# Refining a minibinder against a transglycosylase

Target, a transglycosylase from Acetobacteraceae (possibly one domain of the protein): MFFLGAALLAAPVAFSKPAEAGPRNACLEAVRAAEVKYDLPEGLLVSVALAESGLHAHALSIGGRAYYPDSRSEARALLVRAPARASVMAGCVQVNARVHARNGSDWPLDPERSADWAARYLRMHYETTGNWTDALRRWNGGGAASMKLVCRVDAKLQVVNPASDVLGSPDCGRTQVARARRDGRALLELAEAN

Starting binder, 92 residues: MSDMRVFVPYDLPGGEPYMLGLSIDLDNKSKEELEKEFEKNLDEFKEDLDLFKKWLKKNNIDLEIDKEESIKKLKFKFKEQLEEYLEEKEEE

Predicted structure:
Amino acid sequence: MFFLGAALLAAPVAFSKPAEAGPRNACLEAVRAAEVKYDLPEGLLVSVALAESGLHAHALSIGGRAYYPDSRSEARALLVRAPARASVMAGCVQVNARVHARNGSDWPLDPERSADWAARYLRMHYETTGNWTDALRRWNGGGAASMKLVCRVDAKLQVVNPASDVLGSPDCGRTQVARARRDGRALLELAEAN
Amino acid sequence: MSDMRVFVPYDLPGGEPYMLGLSIDLDNKSKEELEKEFEKNLDEFKEDLDLFKKWLKKNNIDLEIDKEESIKKLKFKFKEQLEEYLEEKEEE
Repeated sequence: MFFLGAALLAAPVAFSKPAEAGPRNACLEAVRAAEVKYDLPEGLLVSVALAESGLHAHALSIGGRAYYPDSRSEARALLVRAPARASVMAGCVQVNARVHARNGSDWPLDPERSADWAARYLRMHYETTGNWTDALRRWNGGGAASMKLVCRVDAKLQVVNPASDVLGSPDCGRTQVARARRDGRALLELAEAN
Repeated sequence: MSDMRVFVPYDLPGGEPYMLGLSIDLDNKSKEELEKEFEKNLDEFKEDLDLFKKWLKKNNIDLEIDKEESIKKLKFKFKEQLEEYLEEKEEE
């Protein structure tokens, strides 16, 4: 007579991993945390991520074409298989993967790492230039064309933190600003909802 | 998609490279117009090098910046990226 006793093994109390946020909420929370950690103006990095990726942790631009894979593994597969000549911008803040993620590294798709990188990058530019407009102008490189990014980001900032004038109220085209505000509000709401 | 981003990397202790460079607007511009825009903005790159050198000194970071070498690297990268851009444009 065999007794098959179901012994209830007391599983060790495992520290539960928080439920993973969707890629937009993950991006939003990561850039918010990085703003606090690096003492950035409230909403500035959120606005950069809005302008660059629409707050999407898995966003890719390959040869100028945008992709929004639902999973990091799908995004990694696209990143690894990108044609050698194609430009590759990856993740929440659109890191240049050809420069910063060599040998198939996918760290730009990690919202916490890429937000931390972006915050440090902006902080260093602020320390060299003395103001946030000039710091942001260096995001894509200096020069006259860099004001296009400032205008896109300021339009997002008007949605993210309407009271902020940290970018100095730049003189930007009214139609482009209105469009950027509408798009930014919709994407911010989407990221808040997950 | 509407701009060319030309960077020179500078290796800093313990981190990702710091990047200095220029953004060049590609919209409706000939090769000659792109080259002219690059030359116009080169003075800003030189100013950024001076600011970066001051920042390195302030932070006691031992990294020598050769301005002439940095400008040569930027010009070379611009030339490479411009050639690639023009080749892609012709293939369309």

The site on the target combines a loop, N140 to G143, with helical surfaces carrying V99, H100 and the stretch from W117 to T128. In the starting design, the binder's second strand makes backbone hydrogen bonds with target G142, and its first strand lies against N140 and G141. The binder's first helix offers E44 and D48 to target R137 and R138, and rests W55 on target M124, E127 and T128.

Every structure and every change in binding described here is a prediction, not a measurement. Each step makes one mutation in the binder and compares it with the current lead, the best design so far.

## Step 1: S23→Q

What does S23→Q do to binding? It is predicted to strengthen it.

On the binder's second strand, S23 packs against target N140 and shares a backbone hydrogen bond with G142. Glutamine keeps both and also reaches G141 and A145, while binder F52 picks up contact with target M124. The longer polar side chain probably covers more of the loop without disturbing the backbone pairing. This variant becomes the current lead.

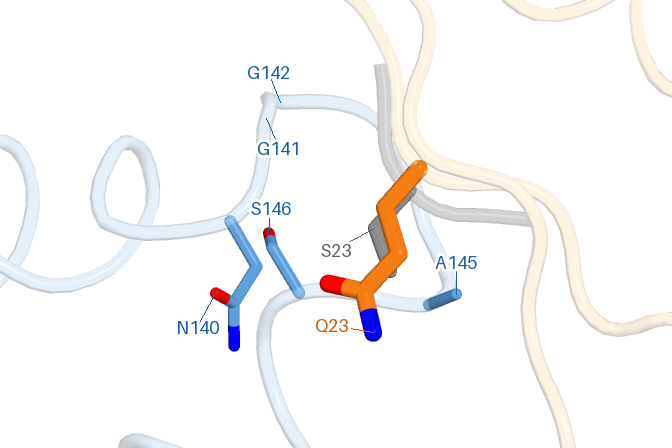
S23→Q beside target N140, G141, G142, A145 and S146, with the old side chain in gray, the new one in orange and target residues in blue. Throughout, dashed lines are the polar contacts of just the one model drawn; the text follows the consensus of the predictions, so the two can differ.

## Step 2: R5→Y

Does R5→Y weaken or strengthen the association with the target? The prediction is that it weakens it.

R5, on the first strand, packs against target N140 and hydrogen-bonds to it. Tyrosine keeps only the packing. Binder D3 gains a salt bridge to target K148, but the new Q23 contact with G141 and the F52 contact with M124 disappear. A rigid ring may suit this polar edge less well than flexible arginine. R5 stays.

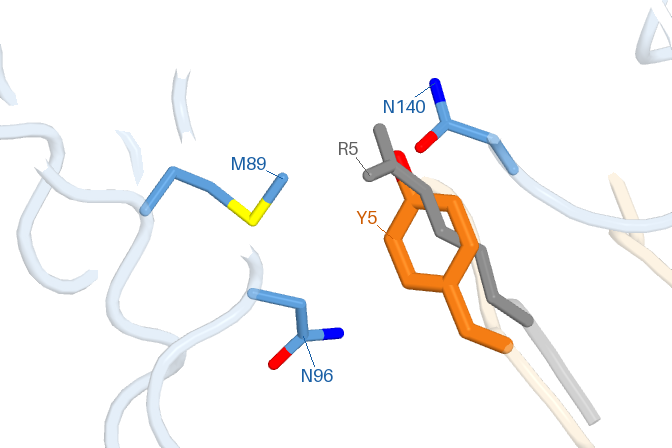
R5→Y with target M89, N96 and N140.

## Step 3: L22→G

Is L22→G an upgrade? No, it is a predicted downgrade.

L22 sits on the second strand and packs against target G142, whereas glycine only grazes G141. The binder shifts, its R5 and F7 leave target N140, and its D11 and E16 find new salt bridges with target R102 and R113. Removing the side chain probably costs packing and loosens the strand where it pairs with the target. The lead keeps L22.

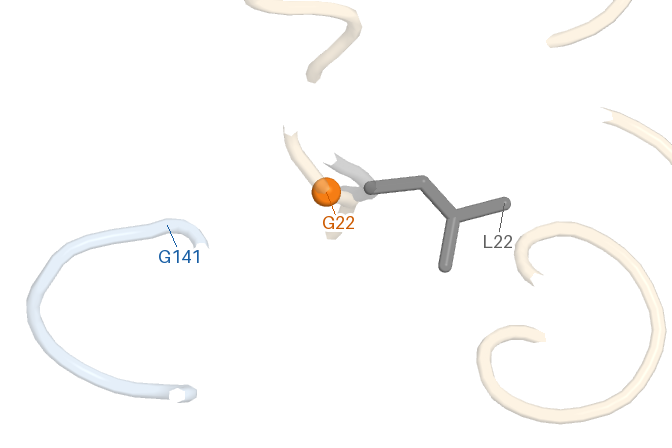
L22→G near target G141, with the old binder overlaid on the new pose.

## Step 4: F52→R

If we introduce F52→R, should we expect the binder to improve? No, expect a steep decline.

F52, on the first helix, packs against target M124. Arginine still touches M124, and binder E16 even gains a salt bridge to target R120, although Q23 loses G141. These changes hardly account for so large a drop. One plausible cause is the cost of putting a charge into a greasy environment that suits an aromatic ring. F52 stays.

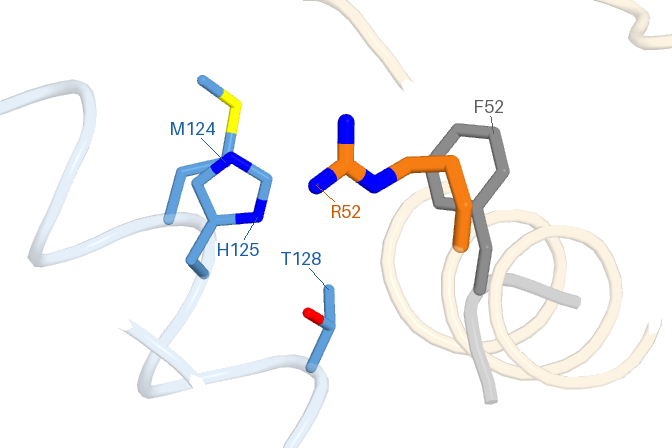
F52→R with target M124, H125 and T128.

## Step 5: E16→V

Is E16→V likely to make the binder stickier? No, predicted binding is about the same.

On the second strand, E16 lies against target W117, while valine contacts M124 instead. Binder P17 settles against target W117 and R120, and the backbone of binder G15 hydrogen-bonds to R120, but binder Y18 loses its hydrogen bond to target H125. The gains and losses appear to cancel, and the lead is unchanged.

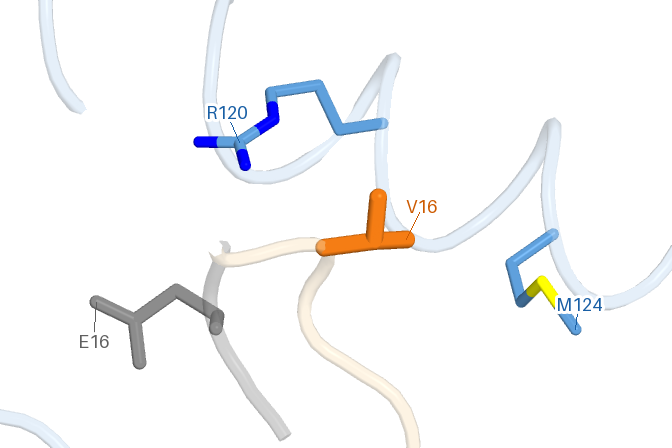
E16→V with target R120 and M124, the old binder overlaid on the new pose.

## Step 6: M19→S

Is the effect of M19→S on affinity enhancing, neutral or detrimental? The prediction says enhancing.

M19, on the second strand, packs against target H100 and Y121. Serine still touches H100 and now hydrogen-bonds to both. Histidine and tyrosine rings carry polar groups, which a small hydroxyl probably satisfies better than methionine does. Elsewhere, binder F7 reaches target V99, and binder D11 and E16 form salt bridges with target R102 and R120, while F52 loses M124. The new lead carries Q23 and S19.

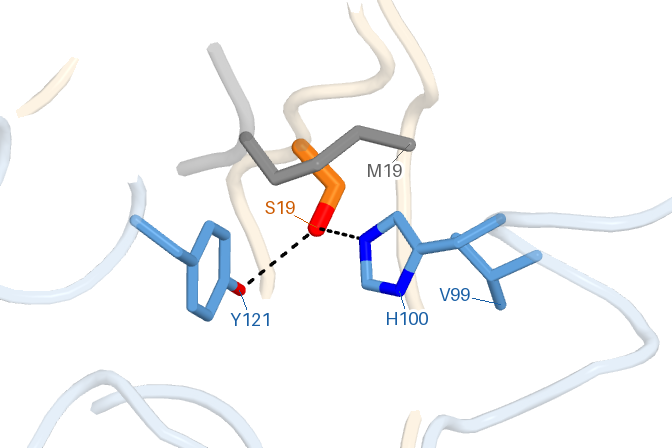
M19→S with target V99, H100 and Y121.

## Step 7: D27→E

What does D27→E do to binding? Nothing notable; predicted binding holds steady.

D27 lies in a binder loop. It forms a salt bridge with target K148 in the starting design but has no stable target contact in the current lead. The longer glutamate only brushes K148, and binder M1 loses its contact with that lysine. Extra reach seems to add little here, so D27 stays.

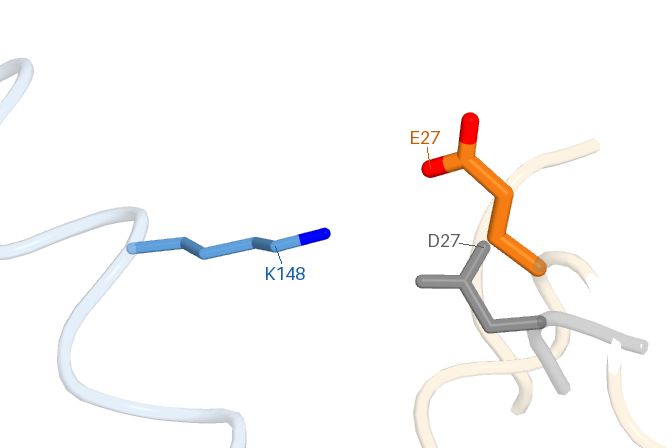
D27→E near target K148.

## Step 8: E87→Y

Does E87→Y weaken or strengthen the association? In the model, it does neither.

E87, on the second helix, forms a salt bridge with target R85, while tyrosine finds no lasting partner. Elsewhere, binder Y18 trades target H125 for W117, and binder E16 gains target W107 and R113. Either the bridge is worth little, as is common for exposed charge pairs, or the rearrangement compensates. The mutation is not carried forward.

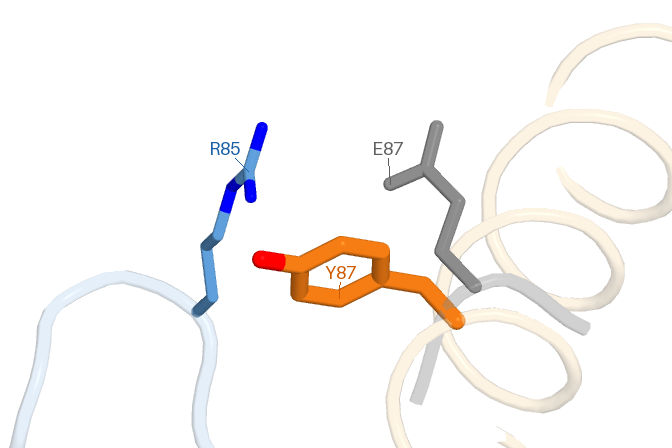
E87→Y near target R85.

## Step 9: F7→Q

Is F7→Q an upgrade? Yes, a predicted upgrade.

F7, on the first strand, packs against target V99, N140 and G141. Glutamine gives up G141, keeps V99 and N140, and adds a hydrogen bond to N96. Its amide probably suits this partly polar surface better than a phenyl ring does. Binder R5 gains packing on target M89 and loses its hydrogen bond to N140, so that bond alone may not explain step 2. Q7 joins Q23 and S19 in the current lead.

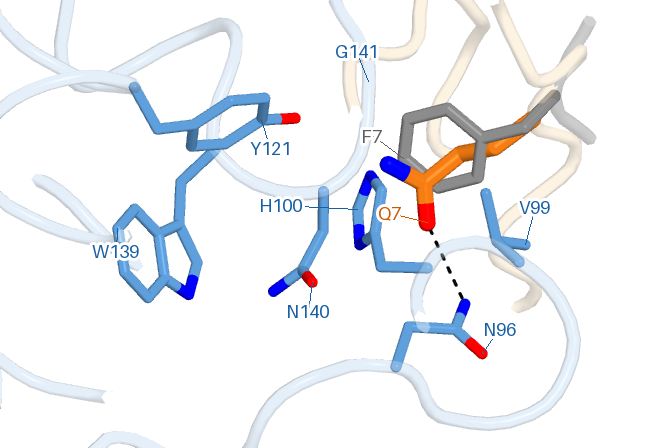
F7→Q with nearby target residues, including N96, V99, N140 and G141.

## Step 10: D11→W

If we introduce D11→W, should we expect improvement? No, expect no meaningful change.

D11, on the first strand, forms a salt bridge with target R102. Tryptophan replaces it with packing against H100 and R102. Binder P9 switches from target R102 to V99, L12 loses target M124, and Y18 loses its hydrogen bond to H125. The larger side chain appears to bring no net benefit, and D11 stays.

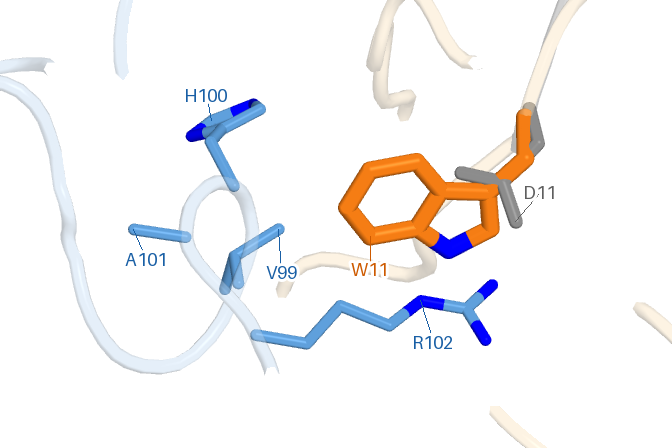
D11→W with target V99, H100, A101 and R102.

## Step 11: S2→L

Is S2→L likely to make the binder stickier? No, it is predicted to be far less sticky.

Position 2 lies in the binder's N-terminal loop, where neither serine nor leucine holds a contact with the target. Yet the whole binder shifts. Its Q7 loses the hydrogen bond to target N96, which binder D3 now engages, and R5 gives up packing on M89 and N140 for contact with V99 and the N140 backbone. The damage seems indirect, and the contacts do not show why leucine causes it. S2 stays.

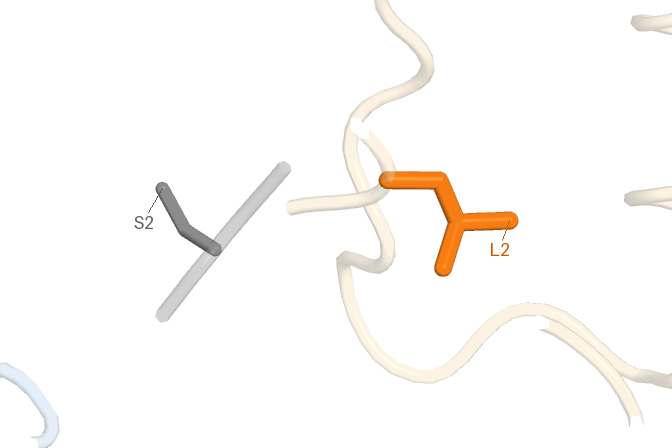
S2→L, with the old binder overlaid on the new pose and no target residue close enough to draw.

## Step 12: D11→Q

Is the effect of D11→Q on affinity enhancing, neutral or detrimental? It is computed to be neutral.

Uncharged glutamine gives up the first strand's salt bridge to target R102 and only skims that residue. Binder E16 swaps target R120 for R113 and also engages W107, while L12 loses M124. Together with step 10, this suggests that position 11 does not need its negative charge. The lead is unchanged.

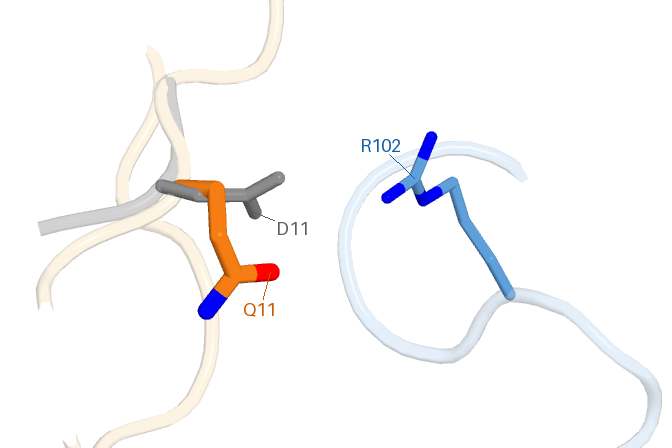
D11→Q near target R102.

## Step 13: S2→Q

What does S2→Q do to binding? Predicted binding barely moves.

Like serine, glutamine at this loop position makes no lasting target contact, and the rest of the interface holds. Since a longer polar residue is tolerated, leucine's trouble in step 11 may come from its greasiness or branching rather than its size. The lead keeps S2.

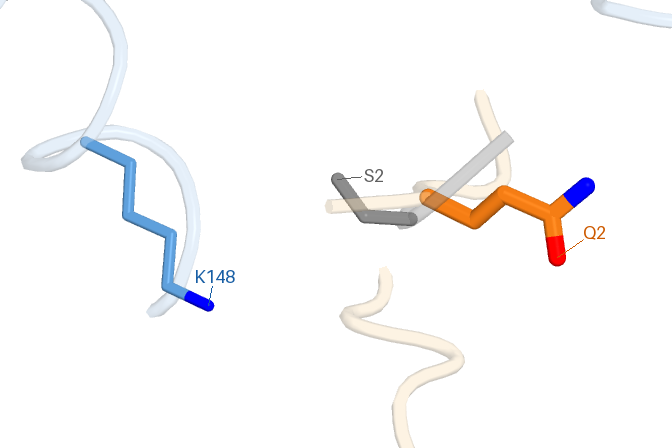
S2→Q near target K148.

## Step 14: Y18→D

Does Y18→D weaken or strengthen the association? It weakens it sharply in the prediction.

Y18, on the second strand, packs against target Y121, M124 and H125 and hydrogen-bonds to H125. Aspartate still touches Y121 and M124 but loses H125, and binder L12, E16 and P17 lose target M124, R120 and W117, respectively. Step 8 gives up H125 without a notable cost, so the likelier problem is replacing a broad ring with a short, charged group against a largely nonpolar patch. Y18 stays.

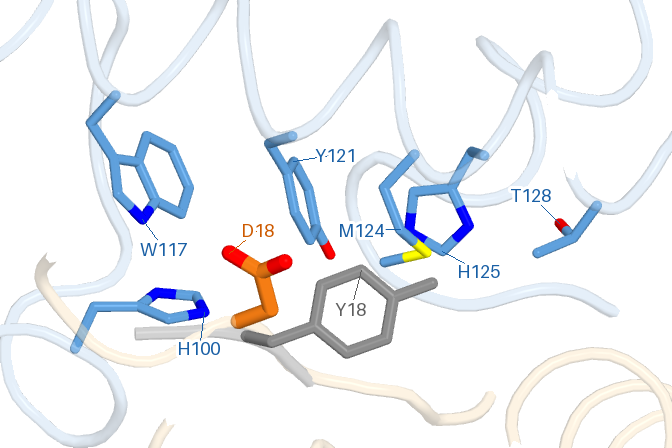
Y18→D with nearby target residues, including Y121, M124 and H125.

## Step 15: L51→F

Is L51→F an upgrade? No, the model marks it as a downgrade.

L51, on the first helix, packs against target T128. Phenylalanine is larger but makes only glancing contact, and nothing else at the interface changes. This suggests a problem of shape, with the flat ring fitting less well than leucine's branched tip. L51 stays.

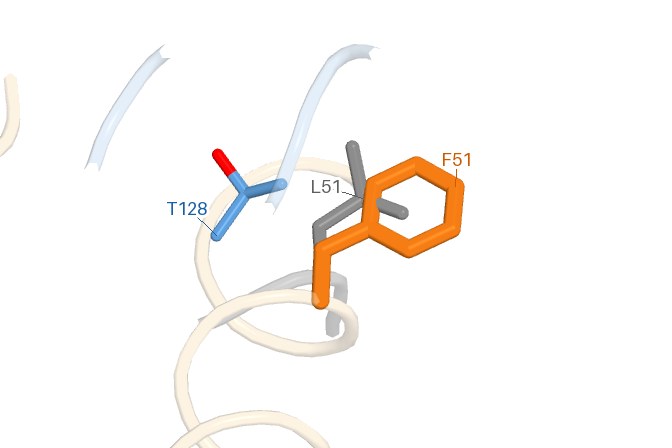
L51→F beside target T128.

## The resulting design

The best design is the lead from step 9, carrying F7→Q + M19→S + S23→Q. It is predicted to bind far better than the starting design, and its interface is modelled with confidence.

Final binder: MSDMRVQVPYDLPGGEPYSLGLQIDLDNKSKEELEKEFEKNLDEFKEDLDLFKKWLKKNNIDLEIDKEESIKKLKFKFKEQLEEYLEEKEEE

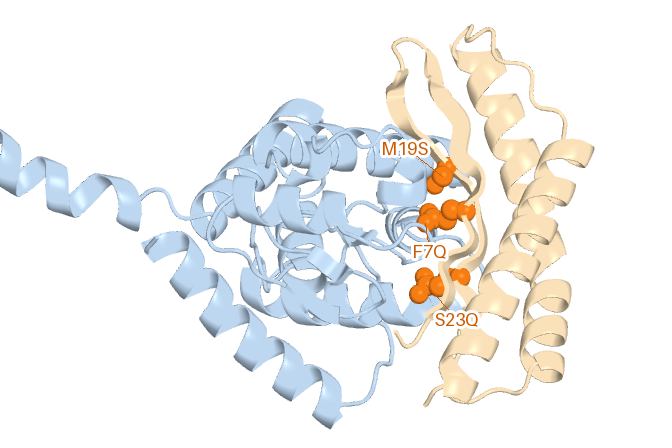
The final complex, with the target in pale blue, the binder in pale orange and the side chains changed by F7→Q + M19→S + S23→Q as orange spheres.

## What this target wants from a binder

The predictions favor a strand whose backbone pairs with target G142 through binder G21 and Q23, with leucine preferred to glycine between them. They also favor polar side chains matched to their surroundings: glutamine at binder position 23 to reach along the loop to target A145, serine at 19 to hydrogen-bond with target H100 and Y121, and glutamine at 7 for target N96. Beside target N140, arginine at 5 fares better than tyrosine.

Around target M124, H125 and T128, the predictions favor the binder's aromatic Y18 and F52 and its branched L51. Binder W55 on this patch, and E44 and D48 at target R137 and R138, persist in the final interface, though no step tests them. Binder positions 11, 16, 27 and 87 tolerate the substitutions tried, with no predicted gain.

The changes to avoid, by these predictions, are aspartate at binder position 18, arginine at 52, phenylalanine at 51 and leucine at 2, even though that last position does not hold a target contact.